The target is an antitoxin SocA-like Panacea domain-containing protein from Anaerobiospirillum, or possibly one domain of it: MREIFFSSSKVLTYIIKRCYLKGYHINQAKAQRLLYCSYGSIMALFDMRLTDERPITWEAGPIFPRALFDHMHHQLNFTDQQNPLEQRMYPPAIIYVINQTVDNFACMPASELNQFLTAPGTPWFIESSQGENLGVIMGDELIRQYFLQNVVNPNAYNGPSMEISISGVNGNSNTWA

The starting design is a 63-residue minibinder: MELTKEELKEIFNKLSRPLLKIFEFLEKLEEKADEEKKKKIRKAKREVNKIQRKLVKIFWELL

This is the structural model for those sequences.
Amino acid sequence: MREIFFSSSKVLTYIIKRCYLKGYHINQAKAQRLLYCSYGSIMALFDMRLTDERPITWEAGPIFPRALFDHMHHQLNFTDQQNPLEQRMYPPAIIYVINQTVDNFACMPASELNQFLTAPGTPWFIESSQGENLGVIMGDELIRQYFLQNVVNPNAYNGPSMEISISGVNGNSNTWA
Amino acid sequence: MELTKEELKEIFNKLSRPLLKIFEFLEKLEEKADEEKKKKIRKAKREVNKIQRKLVKIFWELL
């Protein structure tokens, strides 16, 4: 697993801002689903954990507790000029996949998106034992395999390389703040 | 209760980060373990998950 992680709340903030920019309807539940889809897609394409927390099983599907807490309590900073995902020095491949993921999933009906994430065979269904075990930290390998099989095709990936130039960031790109 | 939302967030982060590290250590041990040891490690992972669920519930209820 690569060790480059972003704040889950900052990724969520970026996702919500894209929804506003693109005119996609968004609420707390949908934002969590889009964050999860981004998490799984990046895991599948790059073998990388996107956020500094892992999704857990919850009643209506996977959630990121810290990001959800911040969203519910109006703690997301939509004017943060220091959000790394809005700086050109971030890995371009990460933002490309987040944008594609949001654009692909945000227009799905809410019930269809929810069923996609919680149906039999999904990581949530397996890890929660069909909703009976909540609070379970979801397995990254299970998520990666599901997204490889059902969501992304690495052979069709036509976005930027994941490689990070040392000259393009603070000279050390081993961790993201 | 007198704690602010920022103080609750800080406490949650201070508790949840080590818990996640423990869980990930257990995952790594499980990969290398034989089936007998895997059973014991899986039980420990379930206990970590129970703690995680309780932390989330407590912090949402204190809101």

The site on the target spans a helical stretch from Pro65 to His73, strand residues including Ile56 and Trp58, and loops bearing Arg49, Asp52 to Arg54, and Leu134 to Ile137. The binder meets it with two helices. All structures and binding outcomes here are computed, and none is measured. Each variant carries one binder mutation and is compared with the incumbent, the best design so far.

Q: What does Asn49→Val do in the binder's second helix?

A: It is predicted to be strongly deleterious. Asn49 rests against target Val136 and hydrogen-bonds to the backbone of target Ile137. Valine's side chain cannot make that bond, which may be why the variant has no reliable placement.

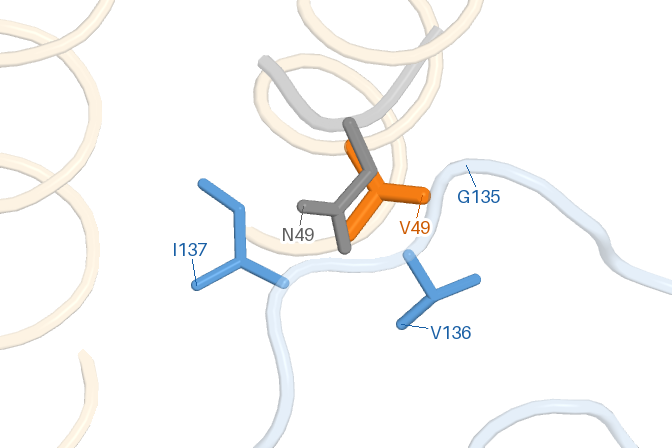
Asn49→Val beside target Gly135, Val136 and Ile137, with the old side chain gray, the new one orange and target residues blue. In every panel, a dashed line is a polar contact in that particular model; a bond that most other predictions lack is treated as absent in the text.

Q: How does Glu27→Gln, in the first helix, fare?

A: The variant is predicted to bind much more weakly. Glu27 forms a salt bridge with target Arg54, whereas the variant's binding mode is uncertain. Glutamine has similar reach but no charge, suggesting that the charge matters.

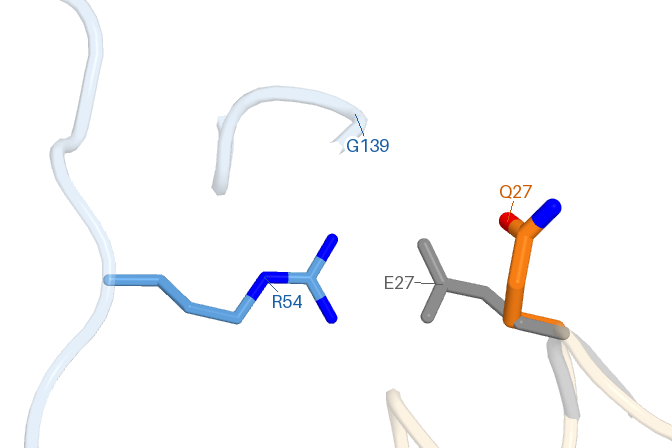
Glu27→Gln near target Arg54 and Gly139, overlaid on the earlier design's pose.

Q: And Glu27→Asp?

A: This is predicted to be strongly deleterious, again with no dependable pose. Aspartate keeps the charge but is one carbon shorter, so pairing with target Arg54 seems to require both charge and reach.

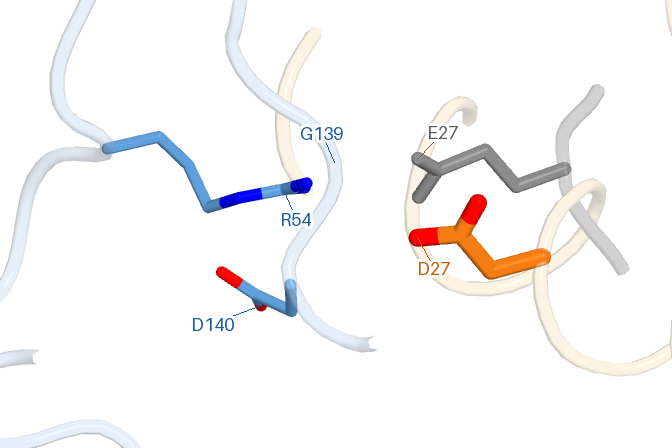
Glu27→Asp with target Arg54, Gly139 and Asp140.

Q: What follows from Leu20→Ile in the first helix?

A: Weaker binding is predicted. Leu20 lies against target Arg54 and Ile137, while the variant cannot be placed with confidence. Isoleucine branches closer to the backbone, a shape that may fit poorly here.

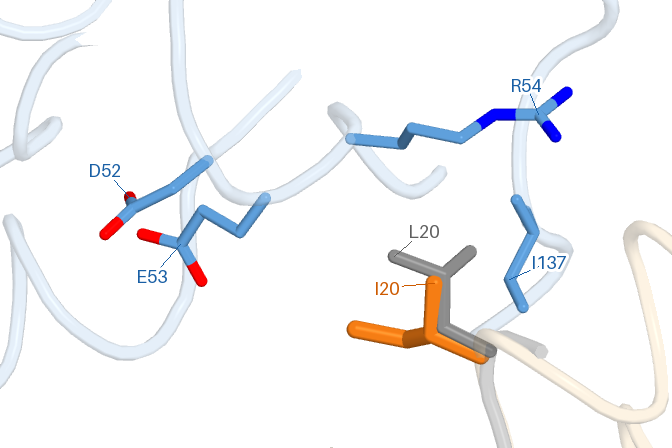
Leu20→Ile among target Asp52, Glu53, Arg54 and Ile137.

Q: What is the effect of Asn49→Asp?

A: The variant is predicted to bind far more weakly, and its pose is unresolved. Aspartate matches asparagine in size but lacks the amide NH2. Together with the valine result, this suggests that position 49 donates a hydrogen bond to the backbone of target Ile137.

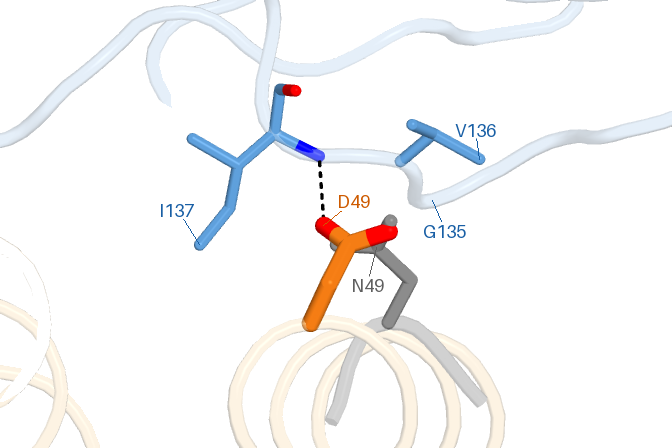
Asn49→Asp next to target Gly135, Val136 and Ile137.

Q: How does Leu20→Gln compare?

A: It is predicted to be beneficial and becomes the incumbent. Gln20 keeps leucine's contacts with target Arg54 and Ile137, adds target Glu53, and hydrogen-bonds to the Arg54 backbone. A neutral amide plausibly suits this polar loop better than a hydrocarbon. Elsewhere, binder Phe12 gains target Phe69 and binder Gln52 gains target Ile56 and Gly135, while binder Trp60 loses target Trp58 and Ile63.

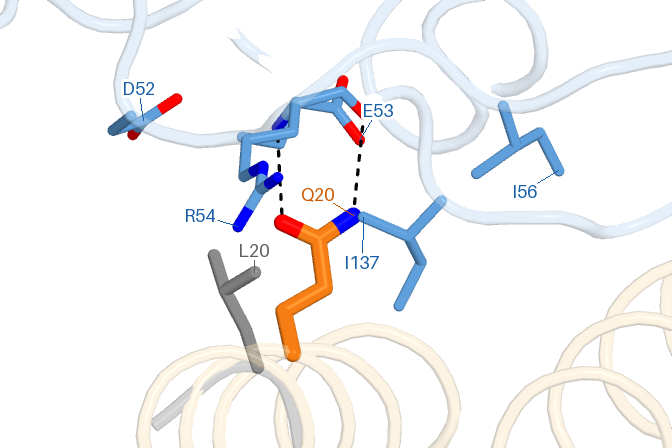
Leu20→Gln with target Asp52, Glu53, Arg54, Ile56 and Ile137.

Q: What happens with Arg53→Phe in the second helix?

A: The variant is predicted to bind more tightly and takes over as incumbent, carrying Gln20 with it. Arg53 touches target Trp58 and Leu134 without forming a salt bridge. Phenylalanine keeps both contacts and adds target Gly135, although binder Gln20 loses target Ile137. An uncharged ring probably suits this largely nonpolar patch.

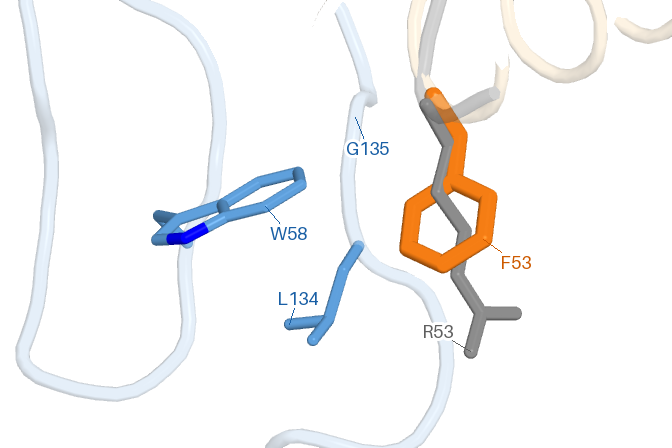
Arg53→Phe beside target Trp58, Leu134 and Gly135.

Q: What about Val56→Phe, a turn further along?

A: The mutation is predicted to be strongly deleterious. Phenylalanine keeps valine's contacts with target Trp58 and Pro65 and adds target Ile56. Other contacts form too, including a salt bridge from binder Lys57 to target Glu59. However, binder Lys9 loses its packing against target Asp70, and binder Leu63 its backbone hydrogen bond to target His73. The bulky ring may lever that end of the binder away.

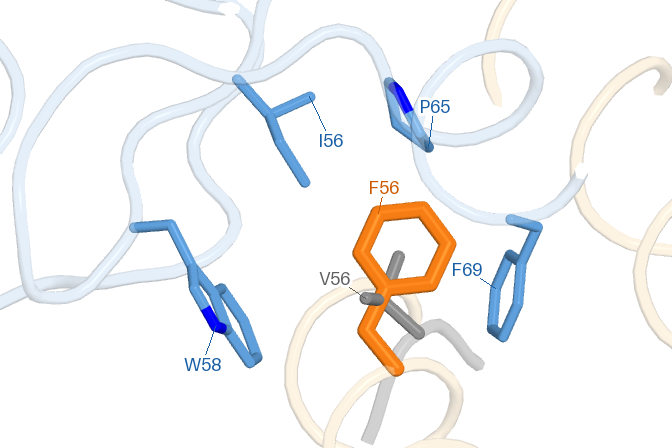
Val56→Phe among target Ile56, Trp58, Pro65 and Phe69.

Q: Does Val48→Arg, in the second helix, change anything?

A: Much weaker binding is predicted, with no trustworthy pose. Val48 makes no consistent contact with the target, so the contacts do not explain this result.

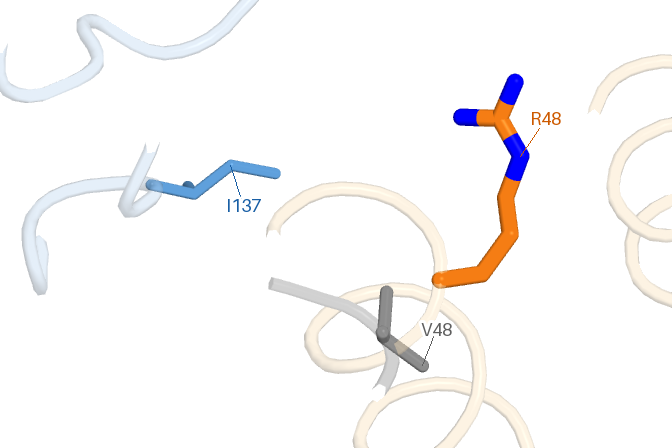
Val48→Arg near target Ile137.

Q: How does Gln52→Arg, in the same helix, turn out?

A: It is predicted to be strongly deleterious. Gln52 sits against target Ile56 and Gly135, and the variant finds no clear placement. Arginine may be too long, or too costly to bury with its charge, in that space.

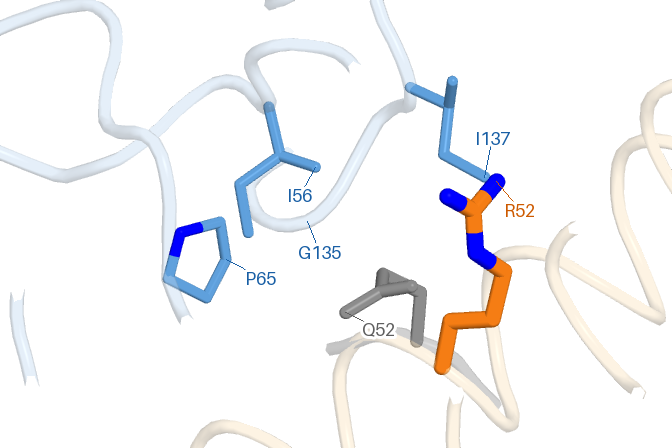
Gln52→Arg with target Ile56, Pro65, Gly135 and Ile137, superimposed on the earlier design's pose.

Q: What does Phe59→Gln do near the end of the second helix?

A: The variant is predicted to bind far more weakly, and its position on the target is uncertain. Phe59 meets target Phe69 ring to ring, a nonpolar contact that glutamine probably cannot replace.

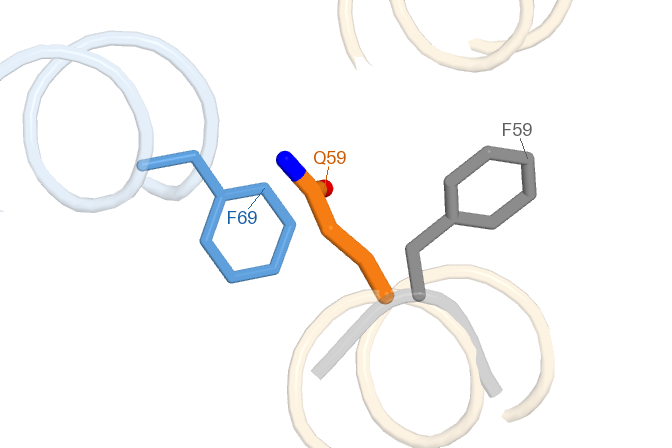
Phe59→Gln near target Phe69, laid over the earlier design's pose.

Q: Back in the first helix, what comes of Gln20→Asp?

A: A large loss of binding is predicted, without a credible pose. Gln20 touches target Glu53 and Arg54 and hydrogen-bonds to the latter's backbone. Aspartate is shorter, has no side-chain donor and may be repelled by Glu53.

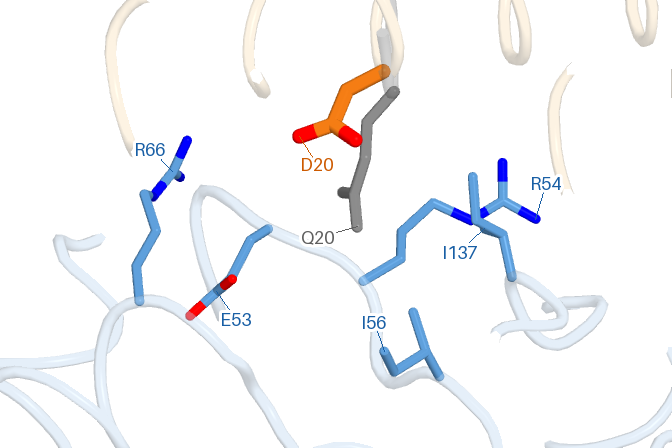
Gln20→Asp with target Glu53, Arg54, Ile56, Arg66 and Ile137, overlaid on the earlier design's pose.

Q: What is the outcome of Phe53→His?

A: It is predicted to be neutral, so the incumbent keeps Phe53. Histidine touches the same target residues, Trp58, Leu134 and Gly135. A flat, mostly uncharged ring seems sufficient, even a more polar one.

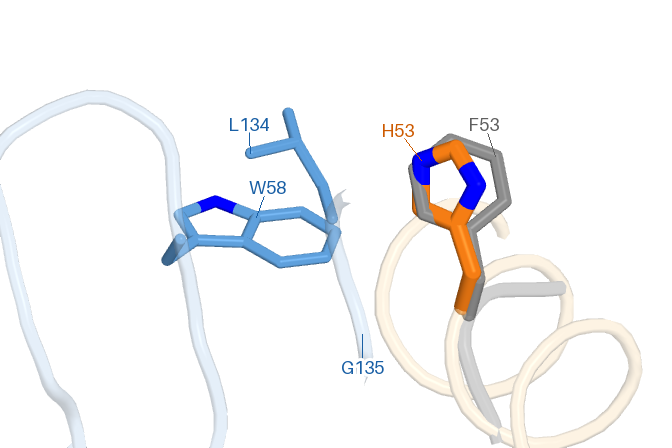
Phe53→His against target Trp58, Leu134 and Gly135.

Q: How does Phe23→Met, in the first helix, perform?

A: The variant is predicted to bind much more weakly. Phe23 touches target Arg54 and Ile137, and methionine keeps only Ile137. Binder Trp60 regains target Ile63, but binder Lys9, Phe12 and Arg17 lose packing against target Gln75, Phe69 and Arg66, respectively. These distant losses suggest that a rigid ring helps seat the whole helix.

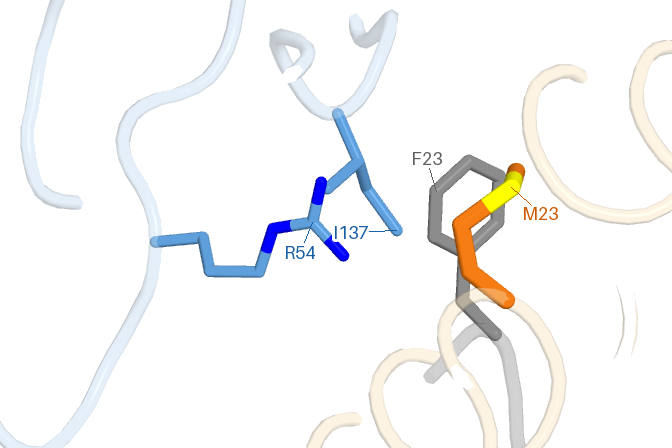
Phe23→Met beside target Arg54 and Ile137.

Q: What about Gln20→Glu?

A: This is predicted to be strongly deleterious. Glutamate gains a salt bridge with target Arg66, but it loses the hydrogen bond to the target Arg54 backbone and puts its charge close to target Glu53. Binder Lys9 and Leu63 also lose contacts. Since glutamate and glutamine are nearly the same shape, the neutral amide appears to be what counts.

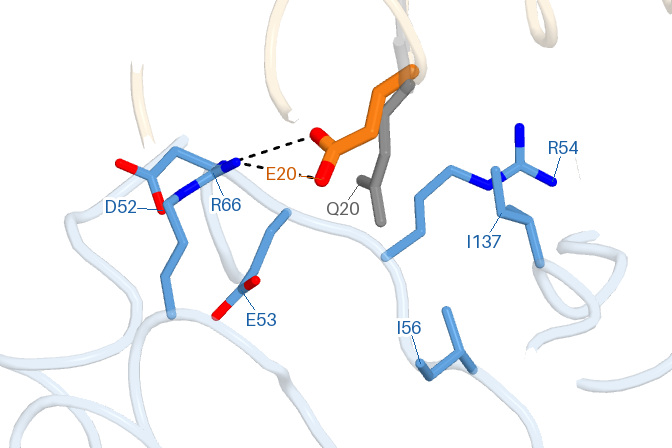
Gln20→Glu among target Asp52, Glu53, Arg54, Ile56, Arg66 and Ile137.

Q: What results from Glu24→Lys in the first helix?

A: Far weaker binding is predicted, and no pose emerges with confidence. Glu24 forms a salt bridge with target Arg49, so reversing its charge probably turns attraction into repulsion.

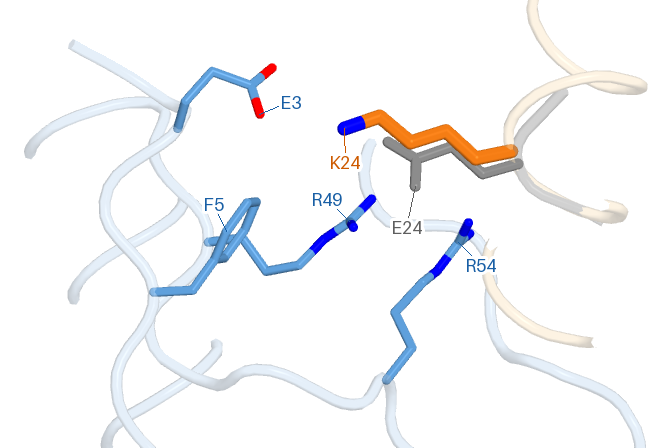
Glu24→Lys with target Glu3, Phe5, Arg49 and Arg54, superimposed on the earlier design's pose.

Q: How does Phe12→Tyr, earlier in that helix, fare?

A: It is predicted to be strongly deleterious. Phe12 nestles against target Pro65, Arg66 and Phe69, whereas tyrosine retains only Pro65. Binder Lys9, Arg17 and Gln20 also lose packing, though binder Trp60 gains target Ile63. The added hydroxyl may have no room, shifting the helix.

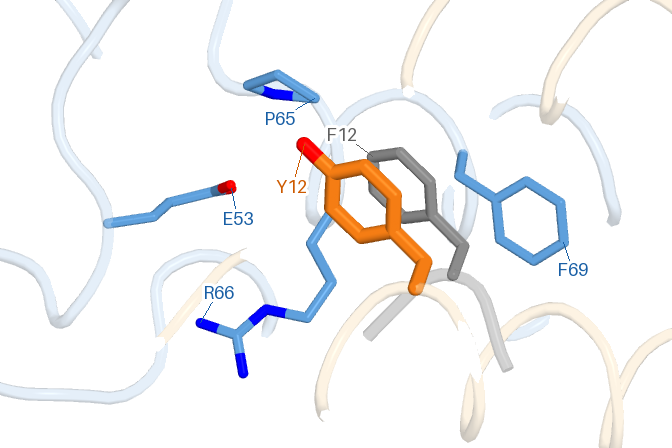
Phe12→Tyr with target Glu53, Pro65, Arg66 and Phe69.

Q: What does Gln52→Asn do?

A: The variant is predicted to bind more tightly and becomes the incumbent, retaining Gln20 and Phe53. Gln52 simply lies against target Ile56 and Gly135. Asparagine gives up Ile56, but hydrogen-bonds to the Gly135 backbone and touches target Ile137. The shorter amide seems better placed for this loop, consistent with the outcome for the long arginine.

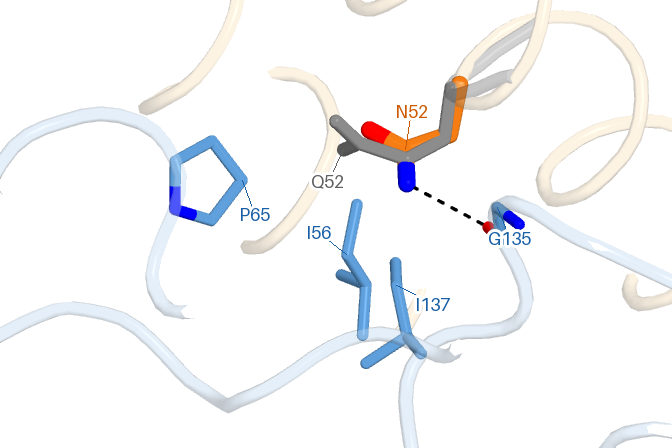
Gln52→Asn among target Ile56, Pro65, Gly135 and Ile137.

Q: And Phe23→Tyr?

A: The mutation is predicted to be neutral, and Phe23 stays. Like methionine, tyrosine keeps target Ile137 and loses target Arg54. That lost contact alone is therefore unlikely to explain methionine's outcome, and the aromatic ring seems more important.

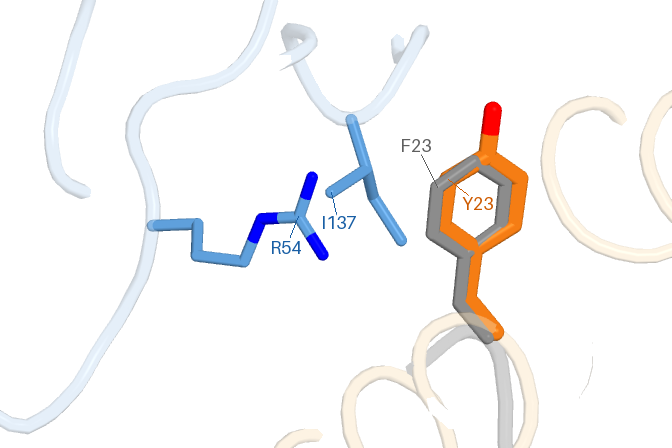
Phe23→Tyr beside target Arg54 and Ile137.

The best design overall combines Leu20→Gln, Arg53→Phe and Gln52→Asn: MELTKEELKEIFNKLSRPLQKIFEFLEKLEEKADEEKKKKIRKAKREVNKINFKLVKIFWELL

It is predicted to bind far more tightly than the starting design, and its interface is modelled with confidence.

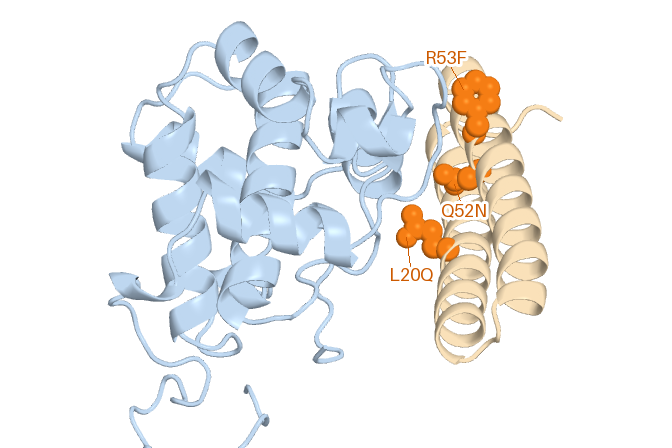
The whole final complex, with the target pale blue, the binder pale orange and side chains that differ from the start as orange spheres.

Against this target, the predictions favor neutral amides that bond to exposed loop backbone: binder Gln20 to target Arg54, binder Asn49 to target Ile137, and binder Asn52 to target Gly135. They also favor glutamates at binder positions 24 and 27, paired with target Arg49 and Arg54.

The nonpolar contacts favor particular shapes. Binder Phe12 and Phe59 meet target Phe69, and a small valine at binder position 56 fits beside target Trp58 and Pro65. Binder position 53 takes phenylalanine or histidine against target Trp58 and Leu134, while position 23 takes phenylalanine or tyrosine against target Ile137. Binder Lys9 and Trp60 also contact the target's helical stretch, but no variant tests them.

In the binder, the predictions argue against acids at 20 or 49, beta-branched residues at those same positions, and arginine at 48 or 52. They also disfavor reversing the charge at 24, neutralizing or shortening Glu27, removing the ring at 23 or 59, and adding a hydroxyl at 12 or a bulky ring at 56.